How does a small protein grip a surface where greasy and charged groups lie side by side? The target, a DUF4404 family protein from a Spirochaetales bacterium, offers a largely helical face that mixes the two. A binder must cover the nonpolar patches without depriving nearby polar groups of water or a partner.

Target sequence: MIQNSLIQNTIHDLEAKIQTSENLSVAQRADLLILVKSLSSEVEQLAVTHQEDAGSIADFAQVTTKQVLRTQQNPALLKASVNALETSVEKFEASHPSLTQAVNTFCNYLSGMGI

Starting binder: SEKDENKKDAFEILALWFKLLIKRFSTEVDKNDYKVVFDSEDVKKLYEALEKAKKEPNSKNYKELRKLMLDFLKKNPFLKERFIKNIEEILKFI

In silico complex, binder last:
Amino acid sequence: MIQNSLIQNTIHDLEAKIQTSENLSVAQRADLLILVKSLSSEVEQLAVTHQEDAGSIADFAQVTTKQVLRTQQNPALLKASVNALETSVEKFEASHPSLTQAVNTFCNYLSGMGI
Amino acid sequence: SEKDENKKDAFEILALWFKLLIKRFSTEVDKNDYKVVFDSEDVKKLYEALEKAKKEPNSKNYKELRKLMLDFLKKNPFLKERFIKNIEEILKFI
């Protein structure tokens, strides 16, 4: 309950940053909000049984999004944060395939926004 | 400044990533049926340096953290297969 609240706060902050960013096109903002809502749903479901892992995935999603939204992107930091987010869900590929799909789709989108 | 932003972001990424990997490999069996046992003093020193750099984000504490992280990777070379080449690049920011 309380730790799910921290995850919800992390996702809310992520959504707010996407909504207010001056570095996104209208299409990019819409796409990212859809992807974040899908990711949020999967992370909250995971938190029922794997609370710490769910928190980590949310934290990595936030850090990765922060790197994409920087006015001056740093490609090395963006690549590292994407890789870390992908690594964070690897153990759930068999048990939570929709979670890993949501994360991979999110990572692919963010990587395409780099540079 | 951009240099300061890079240091802060690099620290944040590194802290989350090392915490994830240490926990995963110290509490879970690898797909090759081996649980990794990290040196407990190495882990303790690393976590203490992480907390110190979070609380006091300065060049001295970042450089100490970088040294401990590099030593940790050297002692635990299998992490290098799980860390991509650019983790060492990210360490250069701090």
């Amino acid at each position: 309950m309380i730790q799910n609240s921290l995850i919800q706060n992390t996702i809310h902050d992520l959504e707010a940053k996407i909504q207010t960013s001056e570095n996104l096109s209208v299409a990019q903002r819409a796409d990212l909000l859809i992807l974040v809502k899908s990711l949020s749903s999967e992370v909250e479901q995971l938190a029922v049984t794997h609370q710490e892992d769910a928190g980590s995935i949310a934290d990595f999603a936030q850090v990765t999004t922060k790197q994409v939204l920087r006015t001056q992107q740093n490609p090395a930091l963006l690549k590292a944060s994407v890789n870390a987010l992908e690594t964070s869900v690897e153990k759930f590929e068999a048990s939570h395939p929709s979670l890993t799909q949501a994360v991979n789709t999110f990572c692919n989108y963010l990587s395409g926004m780099g540079i | 400044s951009e240099k300061d932003e890079n240091k802060k972001d690099a620290f944040e990424i590194l802290a989350l990533w090392f915490k994830l990997l240490i926990k995963r490999f110290s509490t879970e069996v690898d797909k090759n049926d081996y649980k990794v046992v990290f040196d407990s003093e190495d882990v303790k020193k690393l976590y203490e340096a992480l907390e110190k750099a979070k609380k006091e984000p300065n060049s001295k504490n970042y450089k100490e953290l970088r040294k401990l992280m590099l030593d940790f990777l050297k002692k635990n070379p299998f992490l290098k297969e799980r860390f991509i080449k650019n983790i060492e690049e990210i360490l250069k920011f701090i």

Every structure and outcome here is a model's prediction, and none comes from an experiment. The binder meets the target with helix 1 (including positions 2 to 28) and helix 4 (including 82 to 93). Substitutions are always in the binder, and each mutant is compared with the baseline, the best design so far.

## Positions 5, 9, 12 and 82

What do E5W, D9L, E12M and R82H do? E5, D9 and E12 form salt bridges with the target's K66 or R70, while R82 has no steady partner. The mutant is far less likely to bind, by the model, and cannot be placed reliably. Replacing all these acids with nonpolar groups probably leaves the target's positive patch uncompensated.

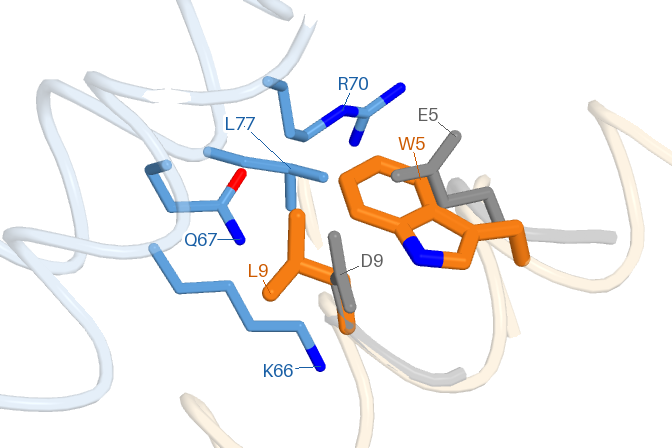
D9L and E5W are laid onto the baseline's pose near target K66, Q67 and R70, with old side chains gray, new ones orange and target residues blue. The close-ups each come from a single predicted structure, whose polar contacts are dashed; the text follows the consensus of the predictions, so the two can differ.

## Positions 16, 17 and 23

How do L16F, W17N and K23A fare? L16 rests on the target's D59, F60 and V63, W17 grazes F60 and A84, and K23 pairs with E52. The result is inferior by the score. F16 keeps the leucine's partners and N17 meets the target's F60, but A23 loses its salt bridge, one plausible cost.

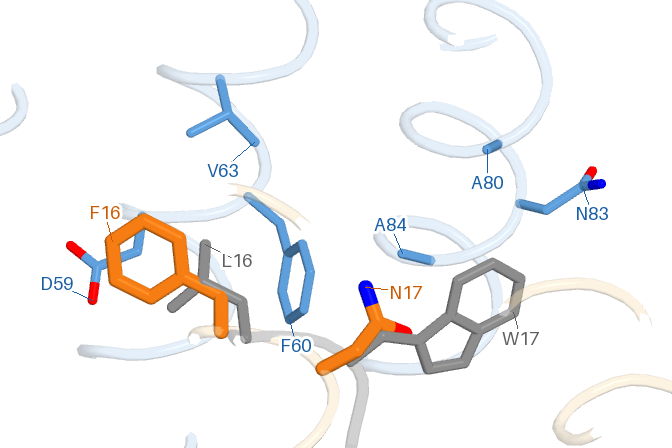
L16F and W17N are shown with target F60, V63 and A84.

## Positions 5, 12, 21 and 82

What follows from E5Q, E12R, L21F and R82S? E5 and E12 pair with the target's R70 and K66, while L21 and R82 make no lasting contact. This mutant is expected to be a weaker binder. R12 hydrogen-bonds to the target's Q62, but both glutamate salt bridges vanish, and arginine may sit poorly near K66.

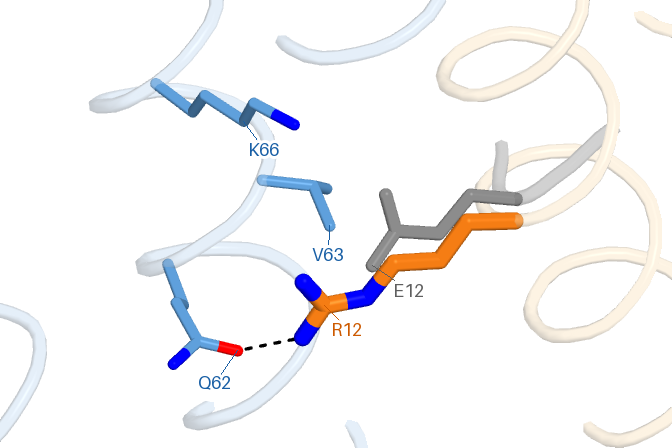
E12R is shown with target Q62, V63 and K66.

## Positions 9, 13, 16 and 93

What about D9E, I13K, L16R and F93S? D9 pairs with the target's K66 and R70, I13 and L16 cover a strip including F60, V63 and L77, and F93 leans on L77. The set is predicted to be very harmful, and no dependable complex emerges. Charges forced against that nonpolar strip are a likely cause, since burial strips them of water.

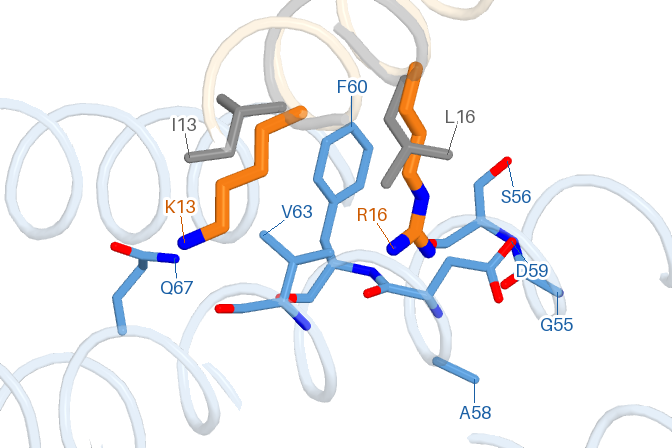
I13K and L16R are laid onto the baseline's pose near target D59, F60 and V63.

## Positions 9, 24 and 82

Where do D9S, R24T and R82E lead? D9 has its salt bridges and a hydrogen bond to the target's Q67, R24 bonds to the backbone of T87 and S88, and R82 is unpaired. The mutant is superior by the score and becomes the baseline. S9 keeps the bond to Q67, T24 lets go, and E82 bonds to the target's T87, despite nearby E90. Binder A10, I13 and W17 gain contacts around the target's L77 and A80, suggesting a better seat, though no single substitution can take the credit.

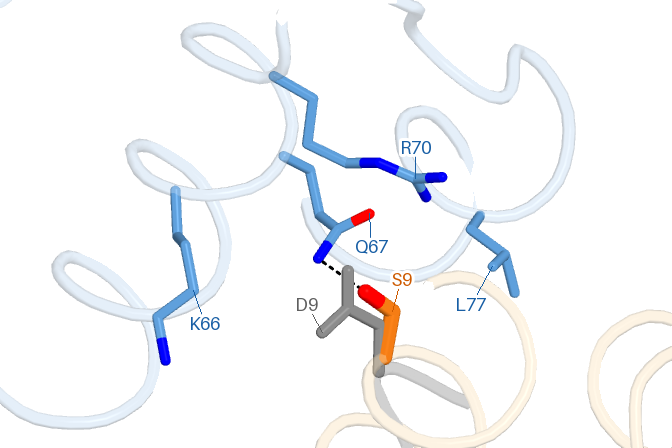
D9S is shown with target K66, Q67 and R70.

## Positions 6, 16 and 17

What happens with N6D, L16I and W17A? N6 hydrogen-bonds to the target's R70 and N74, L16 covers F60 and V63, and W17 now lies against N83 and A84, bonding to the backbone of A80. The model rates this mutant less likely to bind. D6 gains a salt bridge to the target's R70, but I16 shifts from V63 toward S56 and A17 only brushes F60. The loosened middle probably outweighs the new ion pair.

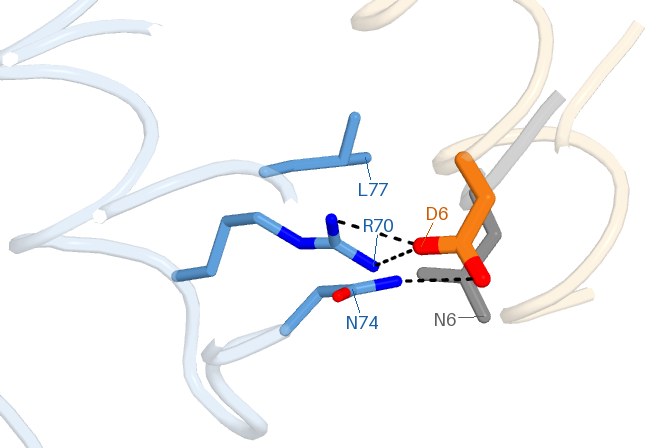
N6D is shown with target R70, N74 and L77.

## Positions 6, 13, 20 and 82

How does the interface take N6L, I13V, L20I and E82R? N6 bonds to the target's R70 and N74, I13 spans Q67, L77, A80 and S81, L20 sits between F60 and S88, and E82 bonds to T87. Together they are predicted to be harmless, with no gain, so the baseline stays. L6 loses the hydrogen bonds, while V13 and I20 keep part of their packing. R82 pairs with the target's E90, perhaps offsetting the losses.

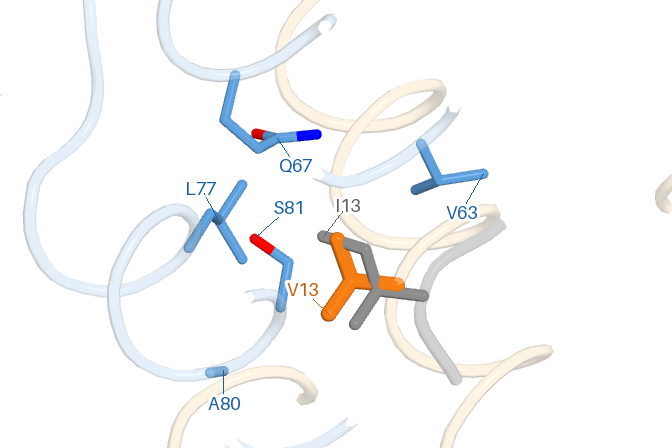
I13V is shown with target L77, A80 and S81.

## Positions 6, 9 and 19

What comes of N6D, S9D and K19R? N6 hydrogen-bonds to the target's R70 and N74, S9 to Q67, and K19 to S56. By the score, the mutant is level with the baseline, which stands. D6 pairs with the target's R70, D9 with K66 and R70, and R19 with D59. Exposed salt bridges may barely repay the water they displace.

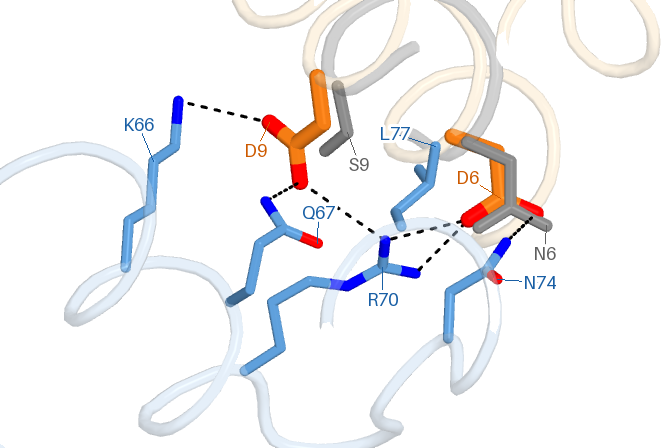
S9D and N6D are shown with target K66, Q67, R70 and N74.

## Positions 6, 17, 86 and 89

How do N6E, W17N, N86H and E89L turn out? N6 bonds to the target's R70 and N74, W17 to the backbone of A80, and N86 to N83, while E89 touches A76. A much weaker binder is expected. E6 bonds to the target's N74 but misses R70, H86 loses the bond to N83, and N17 and L89 make only glancing contact. These scattered losses may add up.

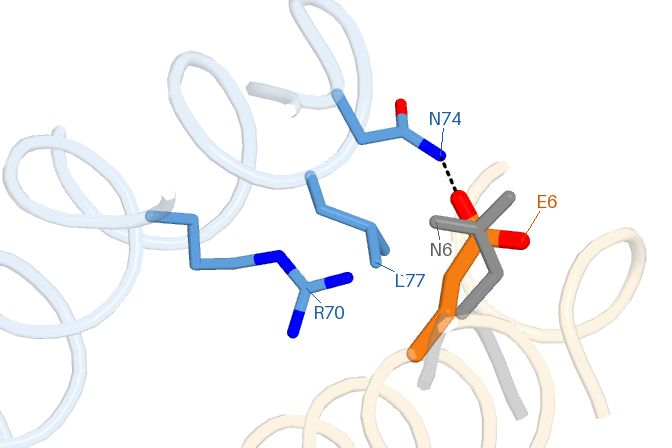
N6E is shown with target R70 and N74.

## Positions 9, 12, 86 and 90

What is the effect of S9H, E12Q, N86H and I90L? S9 bonds to the target's Q67, E12 pairs with K66, N86 bonds to N83, and I90 rests on A80. The mutant is far inferior by the score. H9 reaches the target's V63, L77 and S81, but the links from 12 to K66 and from 86 to N83 break. Binder N6 and A10 also lose contacts, so the ring may crowd its neighbours.

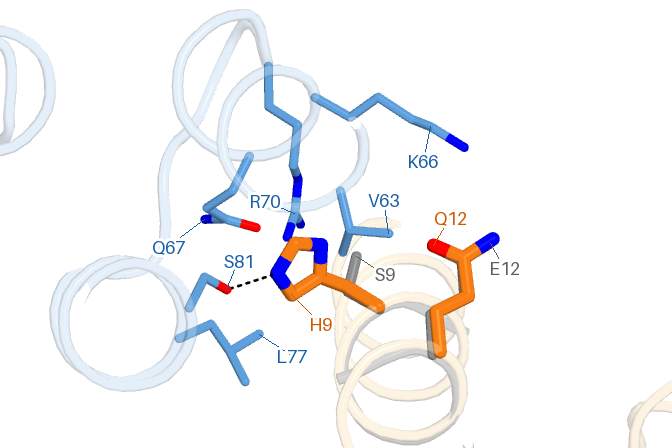
S9H and E12Q are shown with target V63, K66, Q67 and S81.

## Positions 2, 6, 24 and 89

What do E2P, N6D, T24N and E89Q bring? E2 touches the target's Q72, N6 bonds to R70 and N74, E89 meets A76, and T24 has no steady partner. This mutant is expected to be a stronger binder and is the new baseline. P2 and Q89 keep the old contacts, and N24 stays free. D6 pairs with the target's R70, keeps N74 and touches L77, while binder S9 gains R70 and K19 gains E52. Aspartate seems well suited here, but earlier mutants carrying it did not improve, so the gain belongs to the combination.

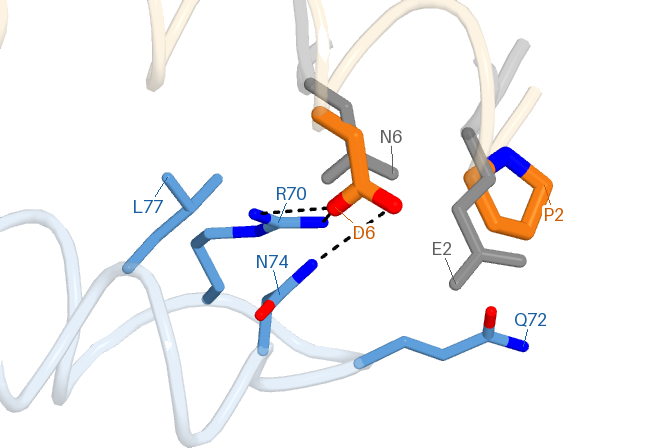
N6D and E2P are shown with target R70, Q72 and N74.

## Positions 13, 19, 90 and 93

What happens with I13N, K19I, I90T and F93H? I13, I90 and F93 gather around the target's L77, while K19 links to E52 and S56. Binding becomes far less likely, by the model, which finds no trustworthy arrangement. Polar replacements probably dismantle the nonpolar cluster, and isoleucine cannot supply the lysine's polar links.

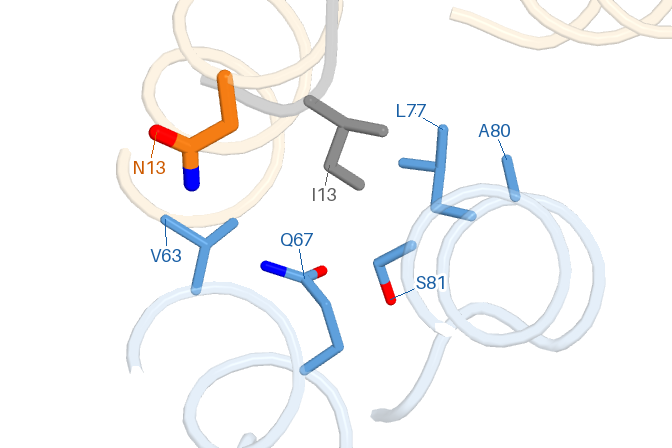
I13N is laid onto the baseline's pose near target L77, A80 and S81.

## Positions 82, 83 and 86

How do E82A, F83Y and N86S fare? Binder E82 bonds to the target's T87, binder F83 skims it, and N86 bonds to and lies against the target's N83. The trio is predicted to be harmful. Y83 bonds to the target's E90 and S86 still bonds to N83, but A82 loses contact. Helix 1 contacts change too, leaving the cause unclear.

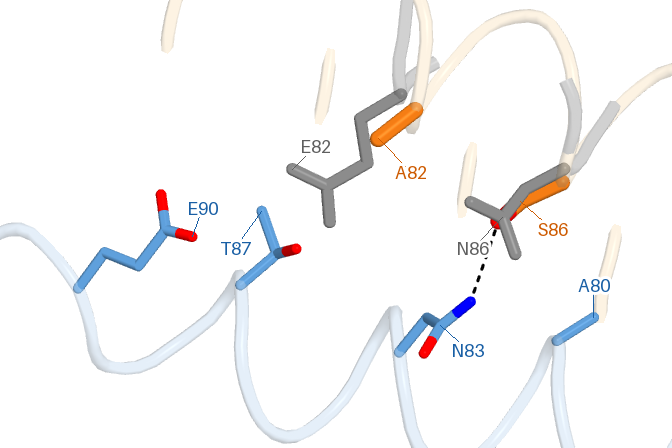
N86S and E82A are shown with target N83, T87 and E90.

## Positions 16, 17 and 82

What about L16I, W17A and E82R? L16 covers the target's F60, V63 and A84, W17 bonds to the backbone of A80, and E82 to T87. The mutant ranks as inferior by the score. I16 again shifts toward the target's S56, and A17 and R82 hardly make contact. The repeated pattern points to L16I with W17A, without separating them.

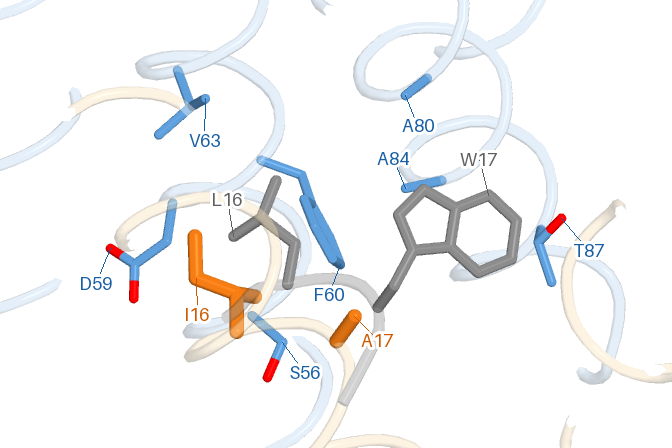
L16I and W17A are shown with target S56, F60, V63 and A80.

## Positions 9, 16, 17 and 23

Where do S9D, L16F, W17S and K23H lead? S9 bonds to the target's Q67 and R70, L16 and W17 flank A84, and K23 pairs with E52 and D53. The mutant is about as likely to bind, by the model, and the baseline stays. D9 pairs with the target's K66 and R70, F16 covers F60 and V63, and H23 bonds to D53. These may compensate for S17's faint contact, so the tryptophan appears replaceable in some settings.

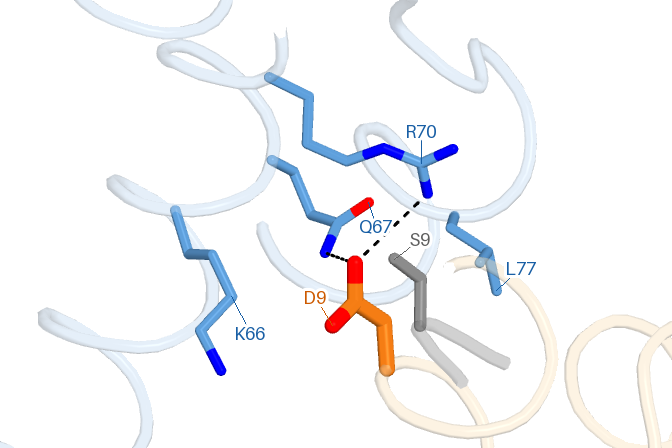
S9D is shown with target K66, Q67 and R70.

## Positions 9, 16, 17 and 82

What follows from S9Y, L16E, W17K and E82S? S9 bonds to the target's Q67 and R70, L16 covers F60 and V63, W17 lies on N83 and A84, and E82 bonds to T87. The prediction is for a far weaker binder. Y9 trades hydrogen bonds for bulk, K17 meets the target's F60 and A84, and S82 disengages. E16 lands beside the target's D59, where like charges probably repel.

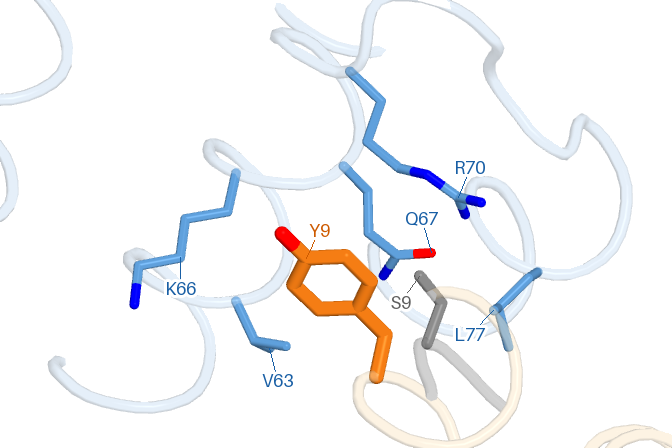
S9Y is shown with target V63, K66, Q67 and R70.

## Positions 16, 23, 24 and 83

How do L16I, K23R, N24T and F83L turn out? L16 touches the target's F60, V63 and A84, K23 pairs with E52 and D53, N24 is free, and binder F83 skims T87. The substitutions are predicted to be harmful. R23 keeps its salt bridges and adds the target's S56, while T24 and L83 contribute little. I16 loses the target's A84 even with W17 present, hinting that isoleucine's branching near the backbone fits poorly.

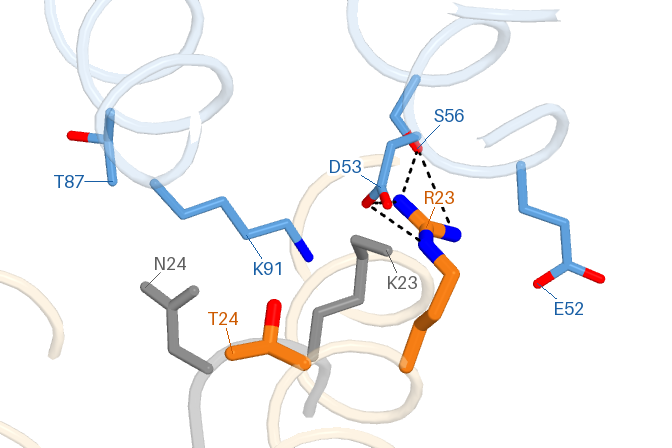
K23R and N24T are shown with target E52, D53, S56 and K91.

## Positions 2, 6, 10 and 19

What do P2G, D6Q, A10S and K19L do? P2 touches the target's Q72, D6 pairs with R70, A10 meets L77, and K19 links to E52 and S56. By the score the mutant is greatly inferior, and its placement is uncertain. Removing charge pairs at widely separated points on helix 1 may leave it poorly aligned.

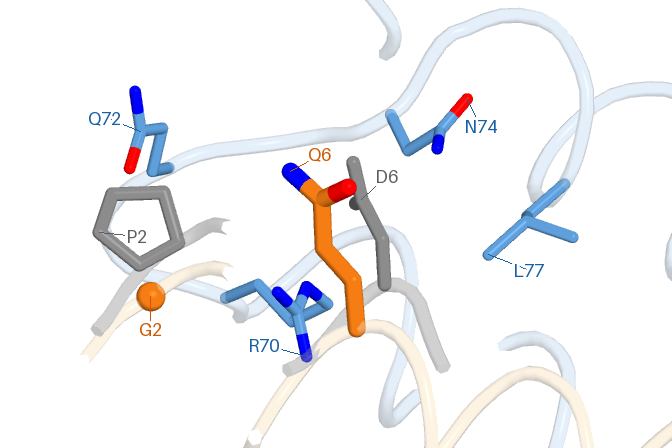
D6Q and P2G are laid onto the baseline's pose near target R70, Q72 and N74.

## Positions 10, 16, 24 and 90

What comes of A10F, L16N, N24S and I90L? A10 and I90 touch the target's L77, L16 covers F60, V63 and A84, and N24 is free. The model makes binding much less likely. N16 keeps only the target's F60, while F10, S24 and L90 scarcely reach the surface. Poorer nonpolar packing is the likely reason.

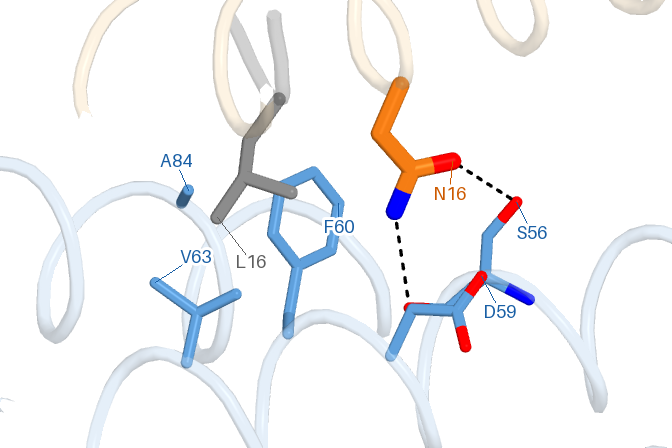
L16N is shown with target F60, V63 and A84.

## What the target wants

The best design overall carries E2P, N6D, D9S, R24N, R82E and E89Q. It is superior to the start by the score, and its interface is predicted with confidence.

Final binder: SPKDEDKKSAFEILALWFKLLIKNFSTEVDKNDYKVVFDSEDVKKLYEALEKAKKEPNSKNYKELRKLMLDFLKKNPFLKEEFIKNIEQILKFI

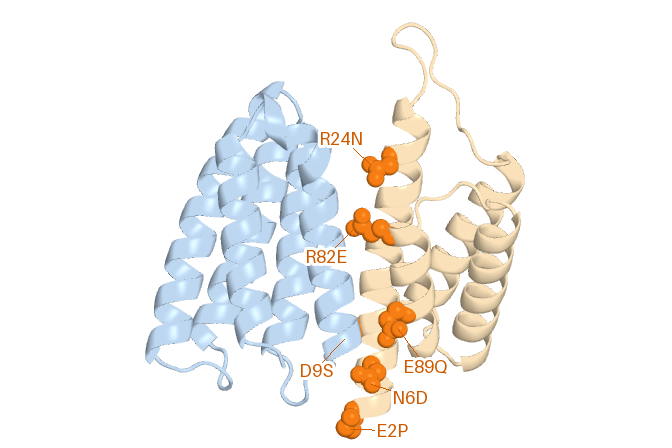
The final complex shows the target in pale blue, the binder in pale orange, and side chains that differ from the start as orange spheres.

Because substitutions came in groups, preferences at single positions are inferences. The predictions favor a nonpolar centre: binder I13, L16 and L20 along the target's F60, V63, L77, A80 and A84, with A10, I90 and F93 closing around L77. Tryptophan at 17 adds packing and a backbone hydrogen bond, though one mutant holds level without it.

Around that centre, they favor matched polar groups. Aspartate at 6 and glutamate at 12 meet the target's R70 and K66, and a small serine or aspartate at 9 bonds to Q67. Binder K19 and K23 face the target's E52 and D53, and N86 bonds to its N83.

The predictions argue against polar or charged side chains at 13 and 16, isoleucine at 16, larger residues at 9, nonpolar ones at 19, and stripping the acids that face the target's K66 and R70.